# Antibody substitutions at an arginine-rich site on an acetyltransferase

This site on a GCN5-related N-acetyltransferase from Cyanophyceae posed a mixed chemical problem: arginines, with charged tips and long aliphatic stems, lay among hydrophobic side chains and polar loop backbone. An antibody Fv had to accommodate them all. Structures and binding outcomes alike were computed, not measured.

Target: MLQVTYKTNLDNVDWHQMKSVLRADAFDNGRSHAQLKKSFENSYATCIAYADNQIIGTARVLSDGVCNAYIVDVWTLTIYRRQGIARTMMQIILEKLKGQHVYLTQVASYLFTAQDRLMANS

Starting Fv: VH: EVQLEESGPELVRPGTSVKISCKASGYIFIMGIFGWVKQRPGHGFEWIGDIDFIEMEITNNEKFRGKAILTADTSSSTAYMQLSSLTSEDSAVYFCARDTDDDGTMAYWGQGTSVTVSS VL: DIVLTQAAFSNPVTLGASASISCRSSKSLQHSKGYTIRYWYLQKPGQSPQLLIYQSPGGESGAPDRFSGSGSGTDFTLRISRVEAEDVGVYYCAQMFQATFTFGGGTKLEIK

Numbering is sequential along each chain. Binder residues are marked VH or VL, and unmarked residues are the target's.

## VH isoleucine 33 to glutamate and VH isoleucine 54 to proline

VH Ile33 had rested against Arg82, while VH Ile54 touched Ala86 and hydrogen-bonded through its backbone to Gln106. For this variant, predicted affinity declined sharply, so the starting Fv remained the working design. No reliable binding geometry emerged to explain the loss.

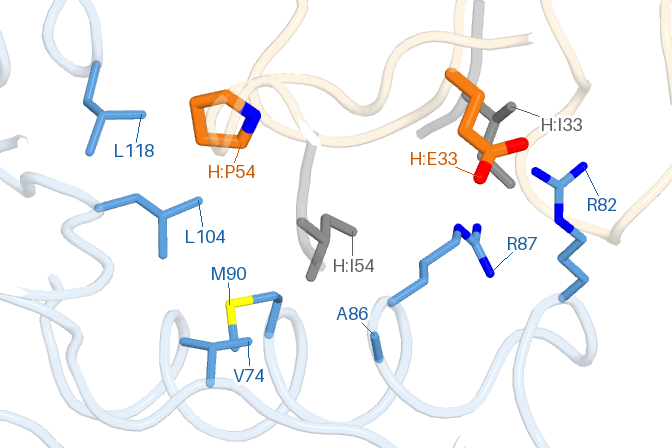
VH isoleucine 33 to glutamate and isoleucine 54 to proline, overlaid on the earlier pose near Arg82 and Ala86, with old side chains gray, new ones orange and target residues blue. Throughout, dashed lines are the polar contacts of just the one model drawn; the text counts only contacts that most of the models share.

## VH glycine 32 to tyrosine and VH aspartate 102 to asparagine

VH Gly32 had lacked a stable contact, while VH Asp102 lay against Gly84 and Arg87 and hydrogen-bonded to target backbone. Following these substitutions, the Fv was predicted to bind more strongly, and both were kept.

VH Tyr32 packed against Arg87, and VH Asn102 retained the packing without the hydrogen bonds. VH Met31 and VH Ile54 also reached Arg87, although VH Tyr27 lost its bond to it. Fuller enclosure of this arginine may have helped.

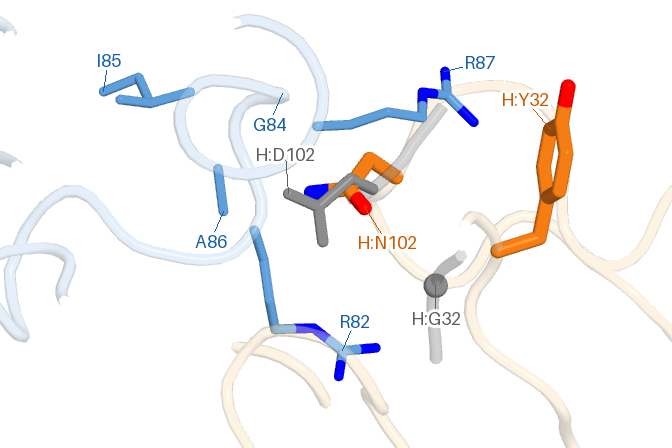
VH glycine 32 to tyrosine and aspartate 102 to asparagine, near Gly84 and Arg87.

## VH isoleucine 54 to valine and VH threonine 100 to leucine

VH Ile54 had covered Ala86, Arg87 and Met90, and the VH Thr100 backbone bonded to Arg87. The pair left the modelled hold far looser and was dropped. In a shifted pose, VH Val54 made only a backbone bond to Gln106, and VH Leu100 grazed Arg87. Valine may have been too short to cover the helix.

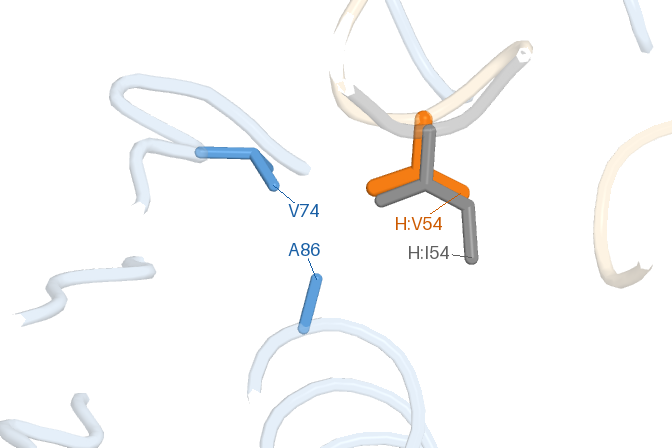
VH isoleucine 54 to valine near Val74 and Ala86, with the old binder overlaid on the new pose.

## VH methionine 31 to tyrosine and VH threonine 59 to tyrosine

VH Met31 had spanned Arg87, Met90 and Leu94, while VH Thr59 scarcely reached Arg82. In the prediction, these substitutions seemed to hurt binding, and neither was kept. The Fv shifted and VH Tyr59 met Arg82, but VH Tyr31 retained only Arg87. A rigid ring probably followed the helix less well than flexible methionine.

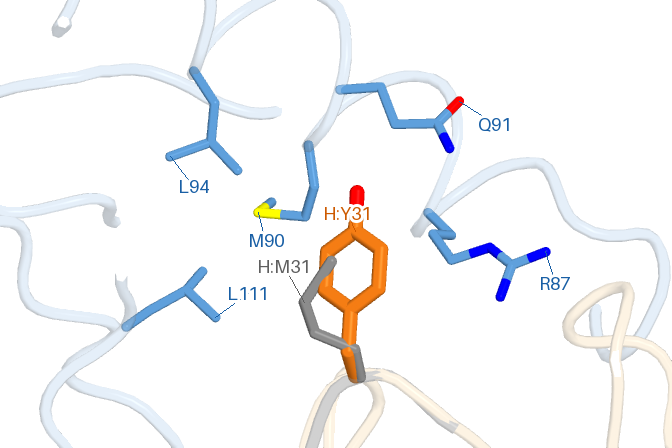
VH methionine 31 to tyrosine near Arg87, Met90 and Leu94, overlaid in the new pose.

## VH aspartate 103 to asparagine and VL glycine 34 to lysine

VH Asp103 had brushed Arg82, and VL Gly34 had no lasting contact. Swapped into the working design, the pair boosted predicted binding and was carried forward. Neither new residue gained a contact, so the interface did not explain the improvement.

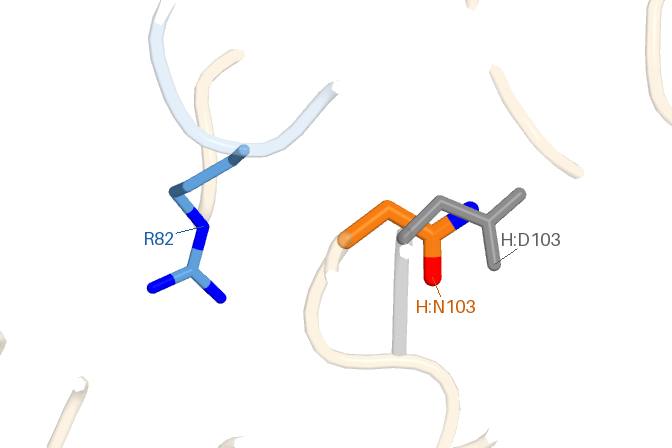
VH aspartate 103 to asparagine beside Arg82.

## VL lysine 33 to asparagine and VL methionine 96 to leucine

VL Lys33 had no regular target partner, and VL Met96 only grazed Arg82. For this variant, computed affinity held about steady, and the working design stood. Neither replacement engaged the target, suggesting peripheral roles, although a shift let VH Asp99 form a salt bridge with Arg87.

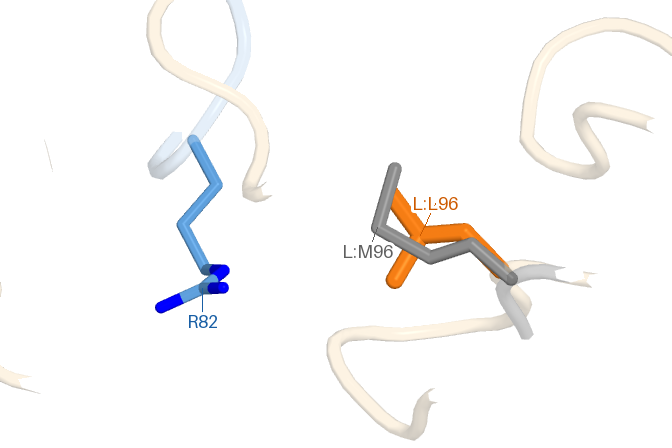
VL methionine 96 to leucine near Arg82.

## VH tyrosine 32 to threonine and VH aspartate 50 to glutamate

VH Tyr32 had leaned on Arg87, and VH Asp50 formed a salt bridge with Arg82. Following these substitutions, the Fv was expected to bind much more weakly, and both were discarded. It could not be placed confidently, so losing the ring and lengthening the acid both remained possible causes.

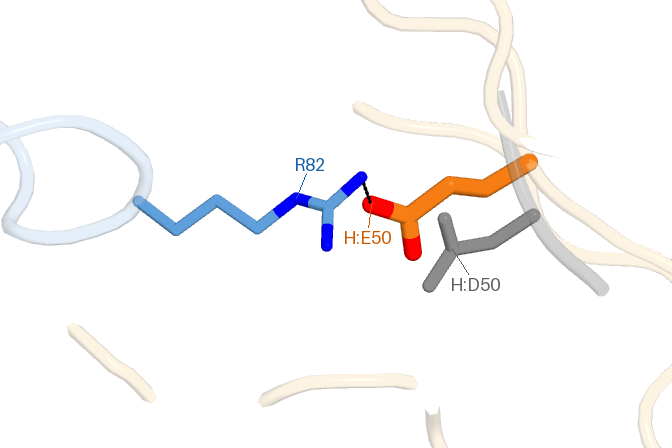
VH aspartate 50 to glutamate near Arg82.

## VH tyrosine 32 to phenylalanine and VH glutamate 57 to methionine

VH Tyr32 had covered Arg87, while VH Glu57 hardly touched Arg81. The substitutions left the predicted hold looser and were set aside. In a shifted pose, VH Phe32 still met Arg87 and VH Met57 lay against Arg81. Losing the hydroxyl, or the negative charge near Arg81, may have outweighed the added packing.

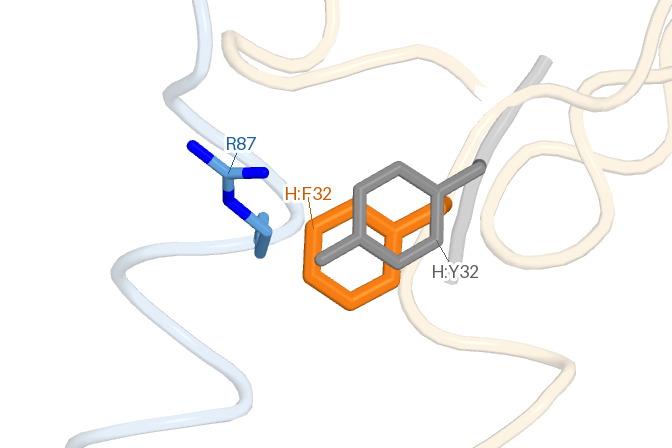
VH tyrosine 32 to phenylalanine beside Arg87.

## VH threonine 59 to glycine and VH asparagine 102 to aspartate

VH Thr59 had skimmed Arg82, and VH Asn102 sat against Gly84 and Arg87. This pair seemed to hurt modelled binding badly and was dropped. The pose moved, leaving VH Gly59 without a partner and VH Asp102 just brushing Arg87. New salt bridges from VH Glu57 and VH Asp99 apparently could not compensate for lost packing or a more flexible backbone.

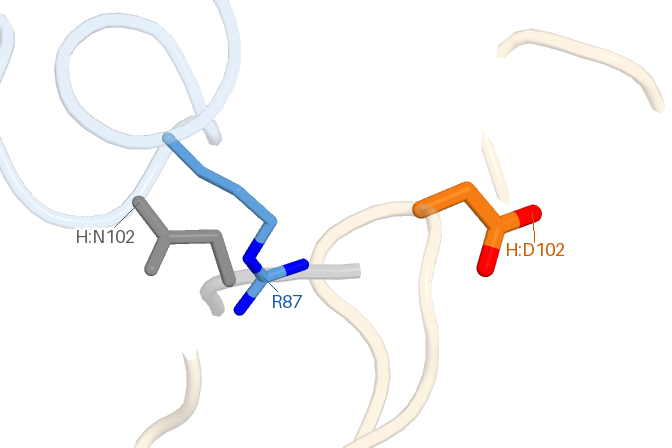
VH asparagine 102 to aspartate near Arg87, overlaid in the new pose.

## VH isoleucine 54 to glutamate and VH threonine 100 to valine

VH Ile54 had packed against Ala86, Arg87 and Met90. Its backbone bonded to Gln106, and that of VH Thr100 to Arg87. Introduced into the working design, the pair severely impaired predicted binding and was not kept. No dependable pose resulted, though burying a charge against this largely nonpolar patch would plausibly be costly.

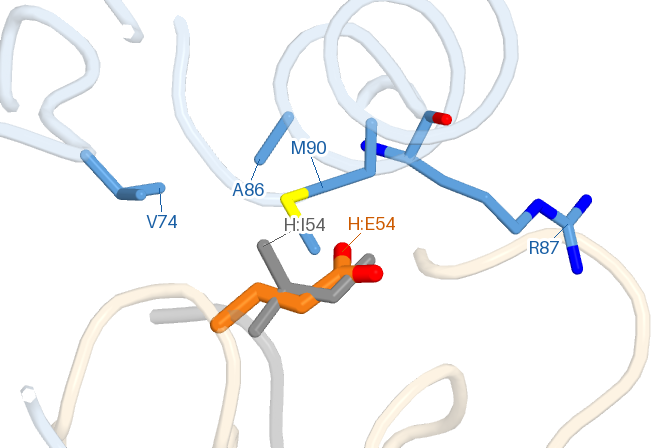
VH isoleucine 54 to glutamate near Ala86, Arg87 and Met90.

## VH aspartate 50 to serine and VH aspartate 99 to lysine

VH Asp50 had paired with Arg82, while VH Asp99 lightly touched Arg87. For this variant, predicted affinity fell steeply, and the working design stayed. The Fv adopted a different pose in which neither new residue held a contact. Removing two acids and adding a positive charge probably suited the arginines poorly.

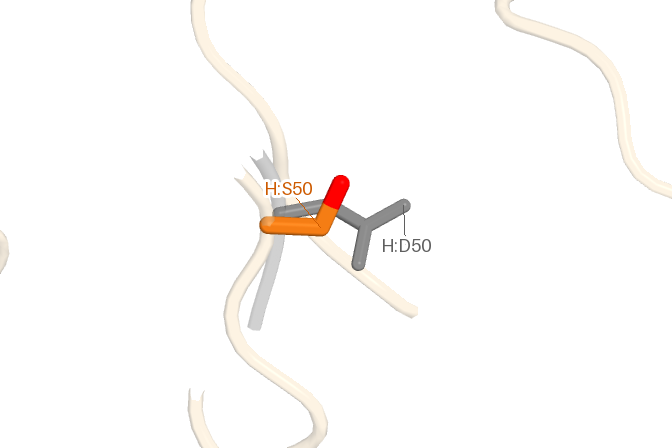
VH aspartate 50 to serine, overlaid in the new pose, with no target residue close enough to draw.

## VH isoleucine 33 to glutamate and VH phenylalanine 53 to tyrosine

VH Ile33 had pressed against Arg82, and VH Phe53 grazed Val107. Following these substitutions, the Fv bound far more weakly in the model, and neither was retained. The pose shifted, VH Glu33 formed a salt bridge with Arg82, and VH Tyr53 had no stable partner. Further salt bridges appeared elsewhere, so the contacts offered no clear explanation, although stripping water from charged groups can cost more than pairing repays.

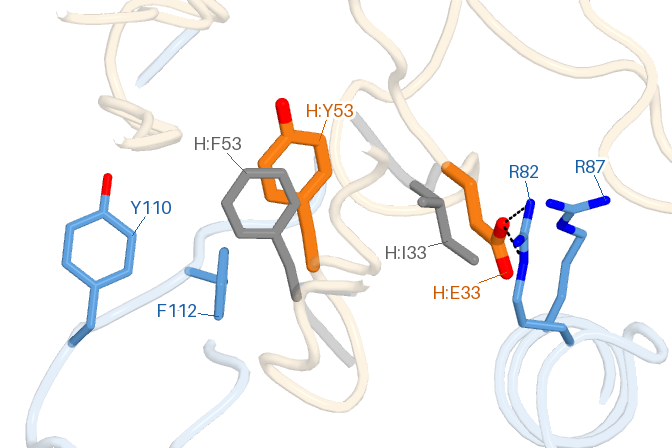
VH isoleucine 33 to glutamate and phenylalanine 53 to tyrosine, with Arg82, Arg87, Tyr110 and Phe112.

## VH isoleucine 33 to phenylalanine and VH aspartate 50 to glutamine

Both old residues had engaged Arg82, VH Ile33 by packing and VH Asp50 by charge. The substitutions left the computed hold much looser and were discarded. Both replacements touched Arg82 in a shifted pose, and VH Gln50 hydrogen-bonded to it. That neutral bond may have been a poor replacement for the salt bridge.

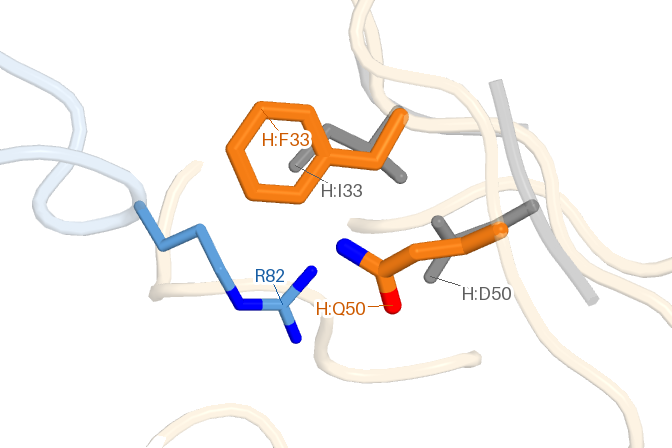
VH isoleucine 33 to phenylalanine and aspartate 50 to glutamine beside Arg82.

## VH glutamate 55 to leucine and VL lysine 33 to asparagine

VH Glu55 had hydrogen-bonded to Thr76 and formed a salt bridge with Arg81, while VL Lys33 lacked a steady contact. The pair seemed to help predicted binding and joined the working design.

As the pose shifted, VH Leu55 nestled among Val74, Trp75, Thr76, Arg81 and Ala86. VH Glu57 took over the Arg81 bridge, and VH Asn102 bonded to the backbone of Gly84 and Arg87. Because VL Asn33 made no lasting contact, leucine's hydrophobic fit was the likelier cause, though it was not tested alone.

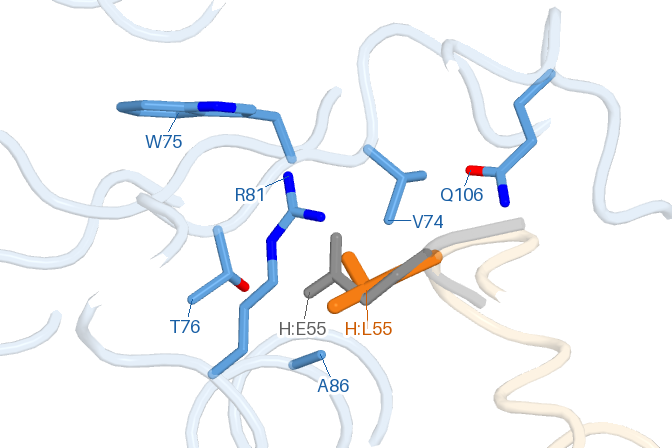
VH glutamate 55 to leucine among Val74, Trp75, Thr76, Arg81 and Ala86, overlaid in the new pose.

## VH methionine 31 to phenylalanine and VL tyrosine 35 to isoleucine

VH Met31 had lain across Arg87, Met90 and Leu94, and VL Tyr35 brushed Gln83. Swapped into the working design, the pair greatly impaired modelled binding and was dropped. The Fv moved, and VL Ile35 packed against Gln83, but VH Phe31 kept only Leu94. Again, a ring appeared to fit this helix poorly.

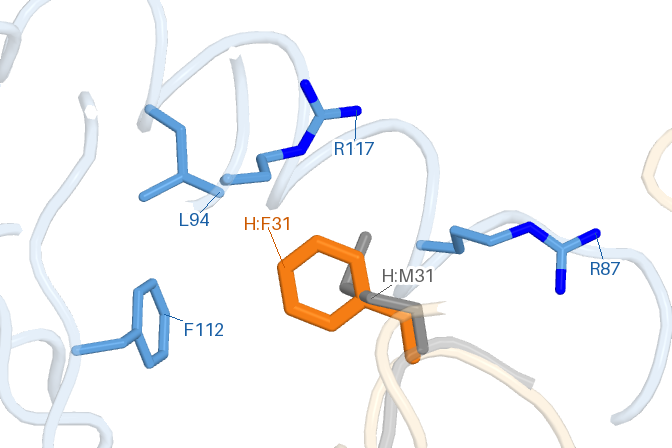
VH methionine 31 to phenylalanine near Arg87 and Leu94, overlaid in the new pose.

## VH leucine 55 to histidine and VH asparagine 102 to glutamine

VH Leu55 had occupied the patch around Trp75, and VH Asn102 held Gly84 and Arg87. For this variant, predicted affinity declined, and neither substitution was kept. VH His55 bonded to Thr76 and touched Arg81 but lost Val74, Trp75 and Ala86. VH Gln102 traded Gly84 for Gln83, and in the shifted pose VH Ile54 left Arg87 and Met90. Reduced hydrophobic packing was a likely cost.

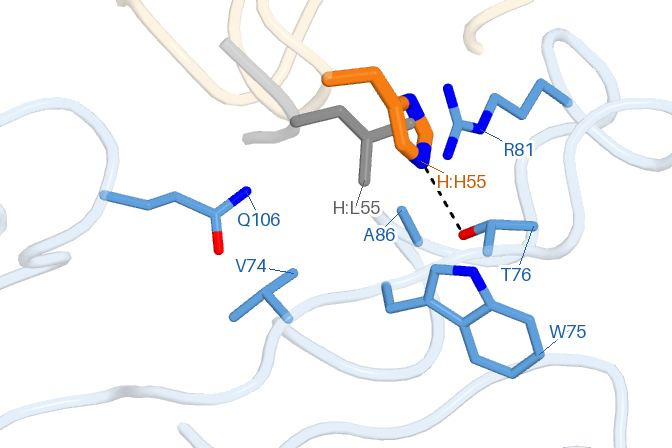
VH leucine 55 to histidine near Val74, Trp75, Thr76 and Arg81.

## The final design

The best design combined VH glycine 32 to tyrosine, glutamate 55 to leucine, and aspartates 102 and 103 to asparagine with VL lysine 33 to asparagine and glycine 34 to lysine. It was predicted to bind far better than the start, with a confidently modelled interface.

Final Fv: VH: EVQLEESGPELVRPGTSVKISCKASGYIFIMYIFGWVKQRPGHGFEWIGDIDFILMEITNNEKFRGKAILTADTSSSTAYMQLSSLTSEDSAVYFCARDTDNNGTMAYWGQGTSVTVSS VL: DIVLTQAAFSNPVTLGASASISCRSSKSLQHSNKYTIRYWYLQKPGQSPQLLIYQSPGGESGAPDRFSGSGSGTDFTLRISRVEAEDVGVYYCAQMFQATFTFGGGTKLEIK

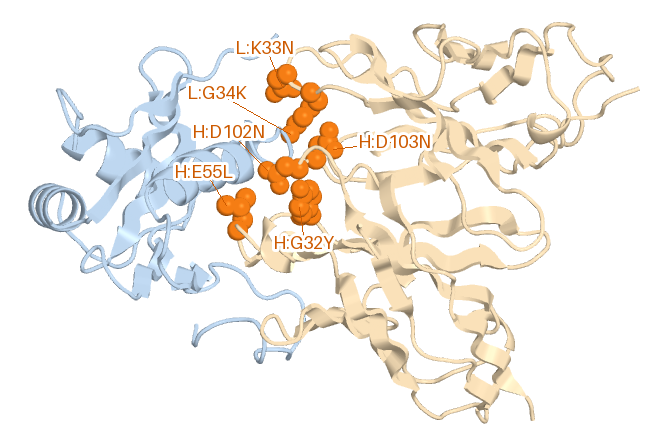
The final complex, with the target pale blue, the binder pale orange and side chains differing from the start as orange spheres.

## What the target wanted

The predictions favored aliphatic side chains on the hydrophobic surfaces: VH Met31 and VH Ile54 along the helix bearing Met90, and VH Leu55 beside Val74 and Trp75. Around Arg87 they favored the ring of VH Tyr32, the short neutral amide of VH Asn102 and a backbone bond from VH Thr100. Each of three arginines also had an acidic partner: VH Glu57 for Arg81, VH Asp50 for Arg82 and VH Asp99 for Arg87.

Predicted binding was poorer in variants with rings at VH 31 or replacements for VH Tyr32, VH Ile33, VH Asp50 or VH Ile54, although substitutions came in pairs, leaving individual blame uncertain. Overall, the predictions favored preserving close packing over adding salt bridges at its expense.